The target was a type II toxin-antitoxin system prevent-host-death family antitoxin from Demequina, possibly a single domain of it.

Target sequence: MTATSDYPSMADARASLAAVLDAAAAGGAVTIGRRGRPASAVVGAEQLRAFLARSVPSRAQVLVEDDGFVLLLEGSPFVSEGETLDDAVTEMILALREYAEDWVDHLHAASNHEQSWGLVNLVRLSDDGQLAGWLTA

Starting minibinder sequence: SRKLLVKFYKLAYDIWKKIIGLSDKTDLKMYEGDNGIYAIEVTIDDDIYIYLMDKNGKVKKIKL

Backbone model:
């Protein structure tokens, strides 16, 4: 049984796009239906980002060596190195952005990559400063 | 050793990038064992492969 959407069709949503965006900005999740397809939700981007940042822990670990820093995310295959912590963080952000791009392009349909939805969207919704804060929190 | 742990994570990432998209039933799990044994379990459909890294960083691949 499919729940009724706020806008049952693409045409309905298109006709009222400003209202859709205004309601999402006010904090609502606005649903848009499509025949024979799962409904979509429009939400405020920063609200979603903040929720994902709290819900998807980085599990970052910093290892200090004589000649630099290593940053790794426990339990996932992300690692970076740098002469400074800032360098290691910068390299980690590049790796995460590369993964998020690959995920969108090739990987979202693979069953084992569905679990990355939270991480990928956090990365895509965050600027570098926000990701650095998330990695170092 | 930190160098071994870094090598382990880099191996896992390299494998992950290579197997990603081969099948919709692909998975990778990392095991950080005591006594210097690290393992990566890779599943591609019904096939399971184990990559074992010893304390010297040597890697052996086993199909189950």
């Amino acid at each position: 049984m499919t729940a009724t959407s706020d806008y049952p069709s693409m045409a309905d949503a298109r006709a009222s796009l400003a209202a859709v965006l205004d309601a999402a900005a006010a904090g609502g999740a606005v649903t848009i239906g499509r025949r024979g397809r799962p409904a979509s939700a429009v939400v405020g981007a920063e609200q979603l980002r903040a929720f994902l940042a709290r819900s998807v822990p980085s599990r970052a670990q910093v290892l200090v060596e004589d000649d630099g820093f290593v940053l790794l995310l426990e339990g996932s295959p992300f690692v970076s190195e740098g002469e400074t912590l800032d360098d290691a963080v910068t390299e980690m952000i590049l790796a995460l952005r590369e993964y998020a791009e690959d995920w969108v392009d090739h990987l979202h349909a693979a069953s084992n990559h569905e679990q990355s939805w939270g991480l990928v969207n956090l990365v895509r919704l965050s600027d570098d400063g926000q990701l650095a804060g998330w990695l170092t929190a | 050793s930190r160098k071994l742990l870094v090598k382990f994570y880099k191996l896992a990432y390299d494998i992950w990038k290579k197997i990603i998209g081969l099948s919709d039933k692909t998975d990778l799990k990392m095991y950080e064992g005591d006594n210097g044994i690290y393992a990566i379990e890779v599943t591609i459909d019904d096939d399971i492969y184990i990559y074992l890294m010893d304390k010297n960083g040597k890697v052996k691949k086993i199909k189950l």

All structures and changes in binding described here were computed, not measured.

## Variant 1: position 13

The binder received alanine in place of Tyr13, a helix residue that lay against the target's Pro77 and Phe78. Predicted affinity decreased sharply relative to the starting design, the initial reference. No reliable bound arrangement emerged, suggesting that this design depended on the ring's contact with the target loop.

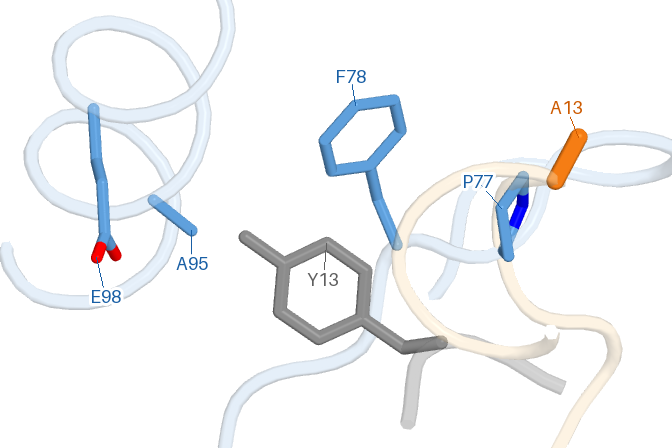
Alanine (orange) in place of binder Tyr13 (gray), overlaid on the reference pose, with target Pro77, Phe78, Ala95 and Glu98 in blue. Only one of the repeated predictions is pictured each time, with dashes for its possible hydrogen bonds; only those that persist from model to model count as bonds in the text.

## Variant 2: positions 13 and 30

Tryptophan in place of Tyr13 was paired with glycine in place of Met30, a binder strand residue touching target Ser76 and Pro77. The pair came out behind in the prediction. The binder could not be placed with confidence; extra bulk at 13 or lost packing at 30 could have been responsible.

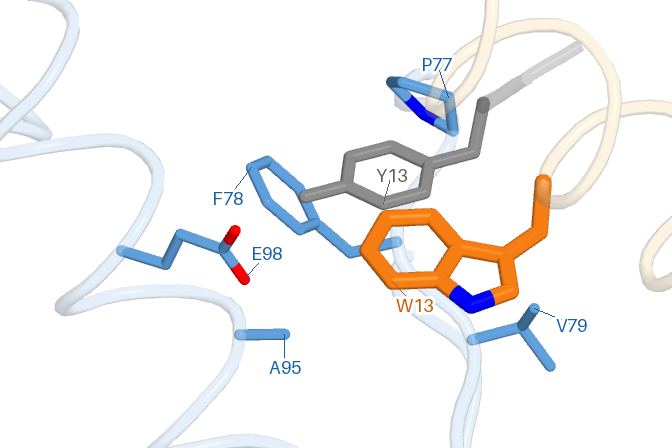
Tryptophan in place of binder Tyr13, with target Pro77, Phe78 and Val79.

## Variant 3: position 27

This variant had threonine in place of Asp27, a binder strand residue that grazed target Asn112. Predicted binding was essentially unchanged, and the reference stayed. Threonine rested more fully against Asn112, while binder Tyr9 lost its hydrogen bond to the backbone of target Gly75, perhaps offsetting any gain.

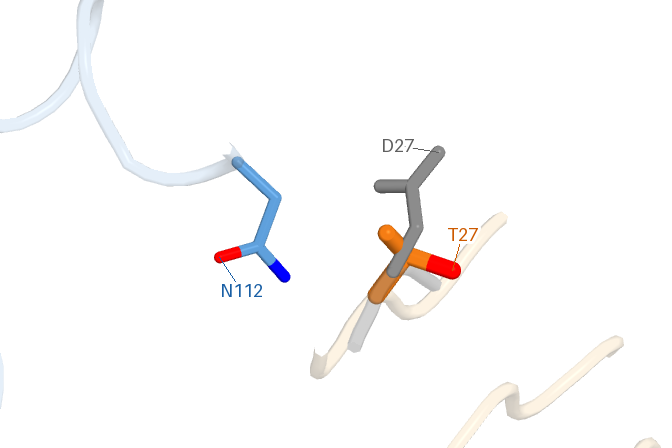
Threonine in place of binder Asp27, with target Asn112.

## Variant 4: positions 2 and 20

The binder took glutamine in place of Arg2 and valine in place of Ile20. Arginine had touched target Leu63 and Glu65 and hydrogen-bonded to the Val64 backbone; isoleucine had touched target Tyr99 and Leu107. Together the changes were predicted to improve binding, and this became the reference.

Glutamine kept the Leu63 and Val64 contacts and hydrogen-bonded to Glu65. Valine retained only Tyr99, and binder Asp24 lost its hydrogen bonding to target Ser111. The glutamine's new bond may have outweighed these losses, but neither change was tested alone.

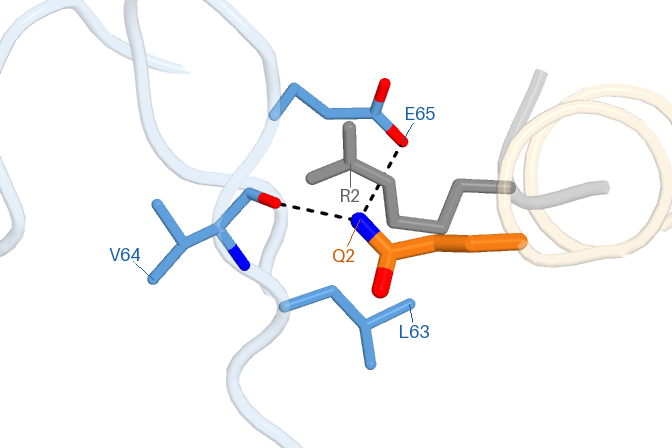
Glutamine in place of binder Arg2, with target Leu63, Val64 and Glu65.

## Variant 5: position 9

Next came methionine in place of Tyr9, a binder helix residue that contacted target Leu72, Glu74 and Val79 and hydrogen-bonded to the Gly75 backbone. The variant came out far behind in the prediction. It had no dependable pose, suggesting that a flexible nonpolar chain could not replace a flat ring bearing a hydroxyl.

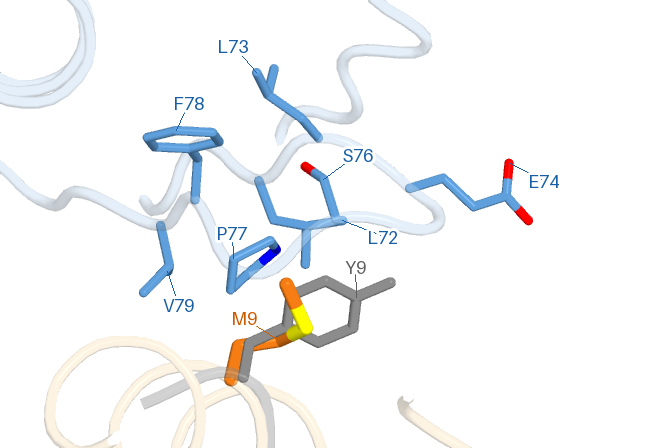
Methionine in place of binder Tyr9, with target Leu72, Glu74 and Val79.

## Variant 6: positions 9 and 27

Glutamate in place of Tyr9 was combined with glycine in place of Asp27, replacing the binder's ring beside target Leu72 and its side chain against target Asn112. A large decrease in predicted affinity followed. No convincing complex was modelled. A charge near nonpolar residues or a more flexible strand could each have contributed.

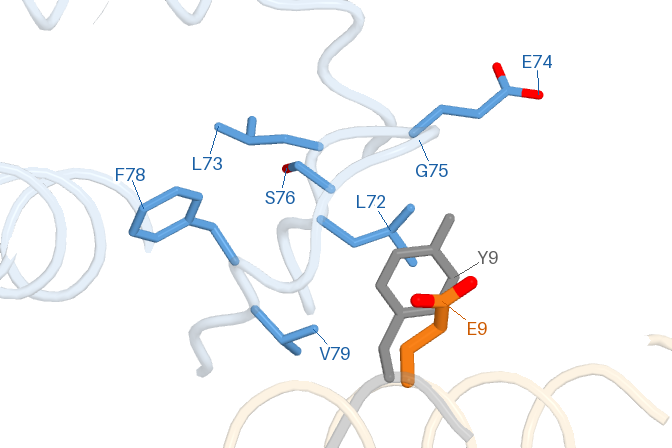
Glutamate in place of binder Tyr9, with target Leu72, Glu74, Gly75 and Val79.

## Variant 7: position 13

Alanine in place of Tyr13 was tried in the binder now carrying Gln2 and Val20, where the ring touched target Pro77, Phe78 and Val79. Predicted affinity increased, and the variant became the reference. Alanine only brushed Pro77 and Val79, so its contacts did not explain the gain. The contrast with variant 1 suggested that the changes at 2 and 20 had altered how the helix sat, making the ring dispensable.

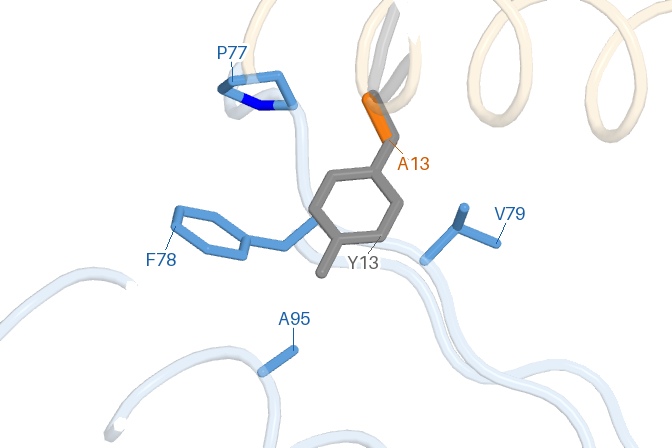
Alanine in place of binder Tyr13, with target Pro77, Phe78, Val79 and Ala95.

## Variant 8: positions 3 and 9

The binder carried arginine in place of Lys3, which had scarcely reached target Glu65, and glycine in place of Tyr9, which had spanned target Leu72, Glu74 and Val79. The combination was predicted to impair binding severely. Its pose was uncertain. Glycine removes the ring and tends to destabilize helices, a plausible cause, though the effect of arginine was not separated.

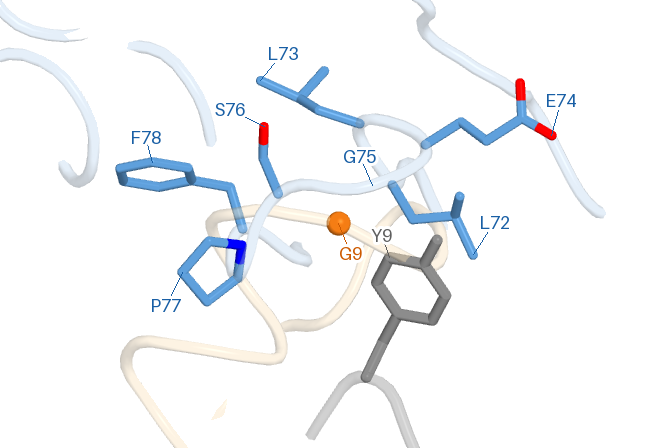
Glycine in place of binder Tyr9, overlaid on the reference pose, with target Leu72, Glu74 and Gly75.

## Variant 9: positions 12 and 13

Methionine went in place of both Ala12 and Ala13 on the binder. The former had rested on target Pro77, while the latter had skimmed Pro77 and Val79. Predicted affinity decreased greatly. No trustworthy pose remained, possibly because the longer side chains crowded the target loop.

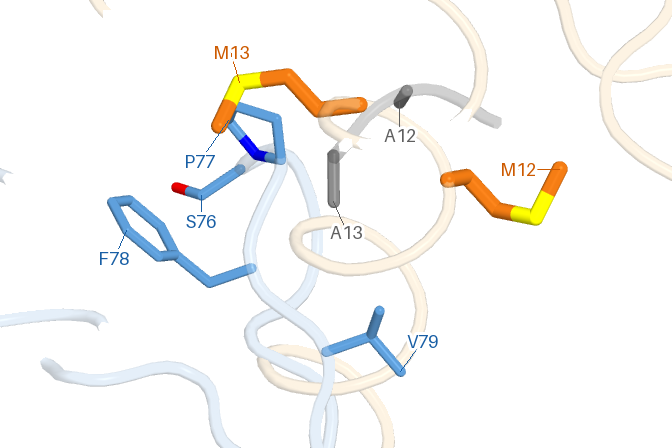
Methionines in place of binder Ala12 and Ala13, overlaid on the reference pose, with target Ser76 through Val79.

## Variant 10: position 9

Asparagine in place of Tyr9 put a short amide where the binder's ring had reached target Leu72, Glu74, Gly75 and Val79. In the prediction, this came out far behind. Asparagine touched only Leu72, which binder Leu5 no longer contacted. New interactions elsewhere, including a salt bridge from binder Lys10 to target Glu65, apparently could not make up for the ring.

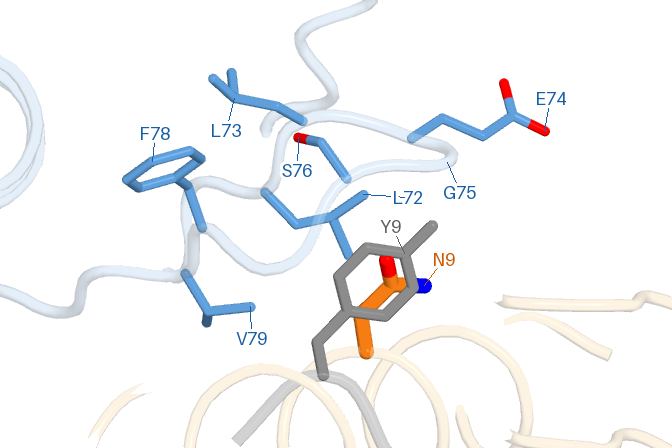
Asparagine in place of binder Tyr9, with target Leu72, Glu74, Gly75 and Val79.

## Variant 11: positions 6 and 26

The binder received isoleucine in place of Val6, which had touched target Val70, and valine in place of Thr26, which had grazed target Ala110. The pair came out ahead in the prediction and became the reference.

Isoleucine reached target Leu63 and Glu65 as well as Val70, and the backbone of binder Val26 hydrogen-bonded to target Asn112 and His113. Binder Lys3 also gained contact with target Glu65 and a salt bridge to Asp66. Fuller helix packing, a better-seated strand or both may have helped.

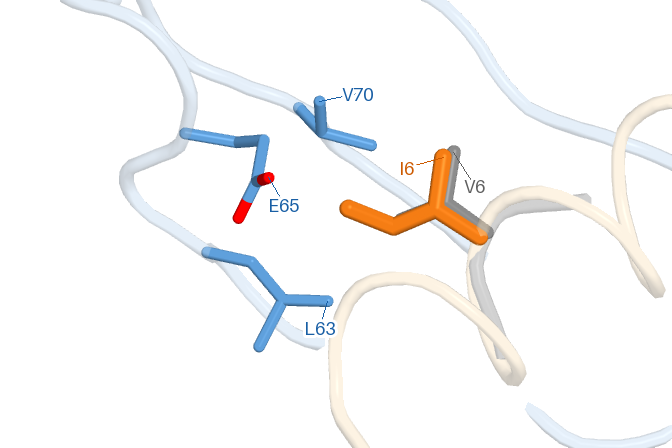
Isoleucine in place of binder Val6, with target Leu63, Glu65 and Val70.

## Variant 12: positions 10 and 12

Tyrosine in place of Lys10 accompanied leucine in place of Ala12. The binder's lysine had formed a salt bridge with target Glu81, and its alanine had touched target Pro77. Predicted affinity decreased. Tyrosine lay against target Val79 and hydrogen-bonded to Glu81; leucine still touched Pro77, but binder Leu28 no longer did. Losing the charge pair or crowding the proline could have accounted for this.

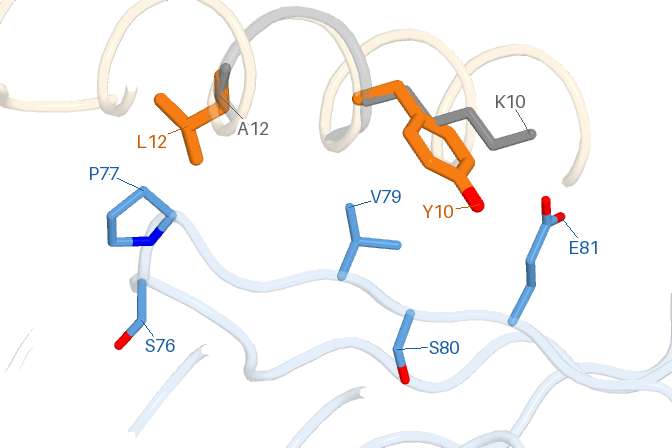
Tyrosine in place of binder Lys10 and leucine in place of Ala12, with target Pro77, Val79 and Glu81.

## Variant 13: positions 2 and 28

Here the binder had proline in place of Gln2, which had engaged target Leu63, Val64 and Glu65, and histidine in place of Leu28, which had touched target Pro77. These changes were predicted to impair binding greatly. Histidine kept the Pro77 contact, whereas the new proline made no lasting contact. Losing glutamine's hydrogen bonds was a likely cause, although histidine could not be ruled out.

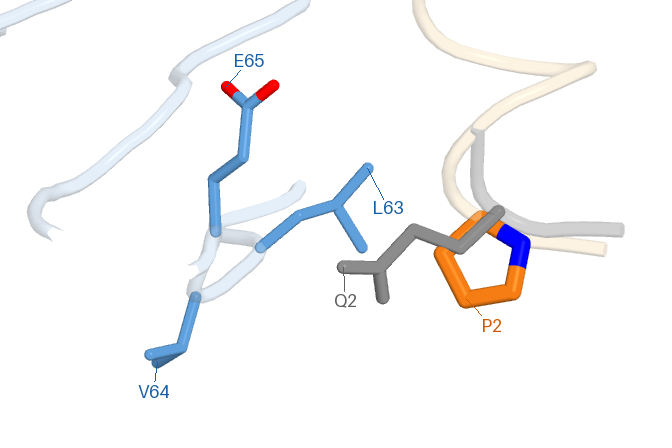
Proline in place of binder Gln2, with target Leu63, Val64 and Glu65.

## Variant 14: position 27

Glutamate in place of Asp27 lengthened a binder side chain that now both touched and hydrogen-bonded to target Asn112. The variant came out about level in the prediction and was not kept. Glutamate preserved the contact without the hydrogen bond, suggesting that this bond mattered little.

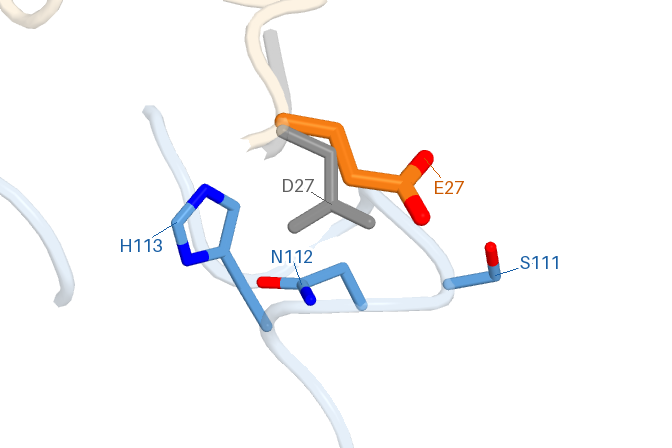
Glutamate in place of binder Asp27, with target Ser111, Asn112 and His113.

## Variant 15: position 9

Glutamate in place of Tyr9 was tested alone, where the binder's tyrosine still contacted target Leu72, Glu74, Gly75 and Val79. Predicted affinity decreased steeply. Glutamate kept the Leu72 contact and the Gly75 backbone hydrogen bond but lost the others, so that bond seemed insufficient without the ring. Binder Glu32 also came near the like-charged target Glu74, and binder Lys3 lost its salt bridge to target Asp66.

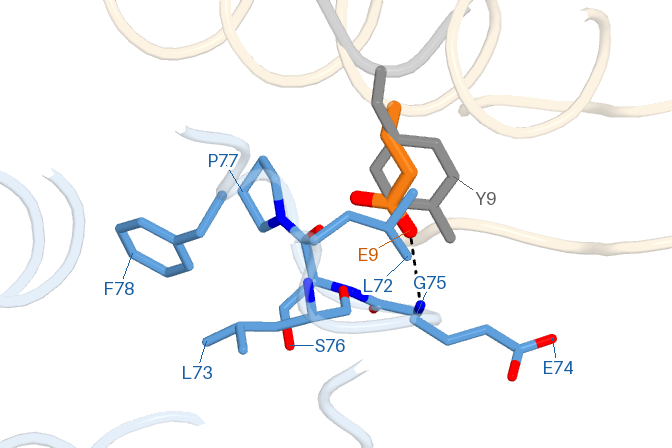
Glutamate in place of binder Tyr9, with target Leu72, Glu74 and Gly75.

## Variant 16: position 20

The binder took threonine in place of Val20, which had touched target Asp102 and made a backbone hydrogen bond to target His106. This was predicted to improve binding and became the reference. Threonine kept that bond and contacted target Leu107, while binder Trp16 traded Leu107 for target Phe78. Similar in shape to valine but more polar, threonine may have better suited this partly polar patch.

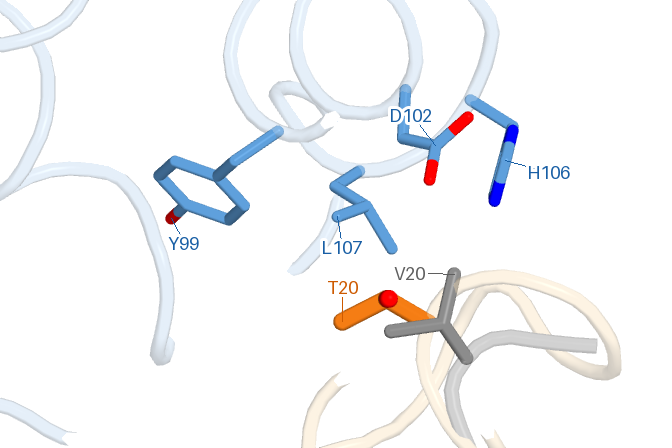
Threonine in place of binder Val20, with target Tyr99, Asp102, His106 and Leu107.

## Variant 17: position 13

Valine in place of Ala13 enlarged a binder residue that only brushed target Pro77 and Val79. It came out behind in the prediction. Valine settled against target Pro77 and Phe78, but binder Trp16 lost Phe78, and binder Lys17 lost its salt bridge to target Glu98. In this reference, added bulk probably displaced more useful interactions.

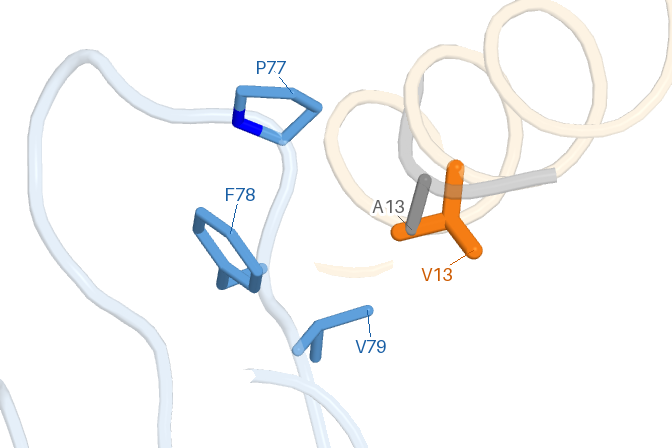
Valine in place of binder Ala13, with target Pro77, Phe78 and Val79.

## What the predictions favored

The best design was variant 16, which carried Gln2, Ile6, Ala13, Thr20 and Val26. It came out far ahead of the start in the prediction, with a confidently modelled interface.

Final sequence: SQKLLIKFYKLAADIWKKITGLSDKVDLKMYEGDNGIYAIEVTIDDDIYIYLMDKNGKVKKIKL

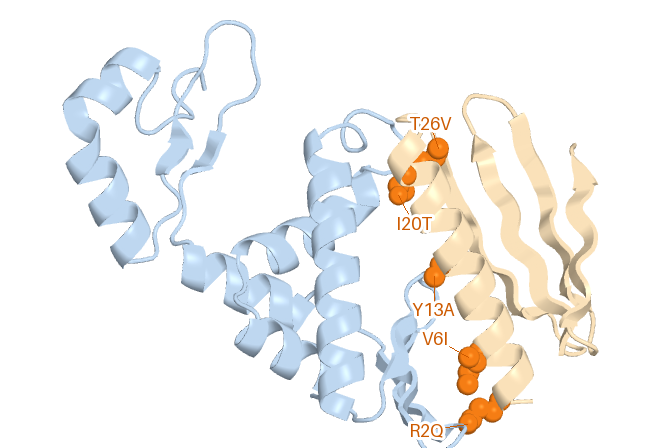
The final complex, with the target pale blue, the binder pale orange and side chains differing from the start as orange spheres.

Most consistently, the predictions favored tyrosine at binder position 9, lying across target Leu72, Glu74 and Val79 and hydrogen-bonding to the Gly75 backbone. They also favored small, polar threonine at 20 and, as parts of paired changes, hydrogen-bonding glutamine at 2 and branched nonpolar residues at 6 and 26.

The binder's aromatic Trp16 lay among target Pro77, Phe78, Tyr99 and His113, and its Lys3, Lys10 and Lys17 paired with the target's acidic residues, though none of these was changed alone. Binder position 27 tolerated threonine or glutamate.

The predictions argued against replacing binder Tyr9 and, on the weaker evidence of paired changes, against proline at 2, loss of the charge at 10 or bulk at 12. They favored alanine at 13 only after positions 2 and 20 had changed, so the preferred size there depended on the rest of the binder.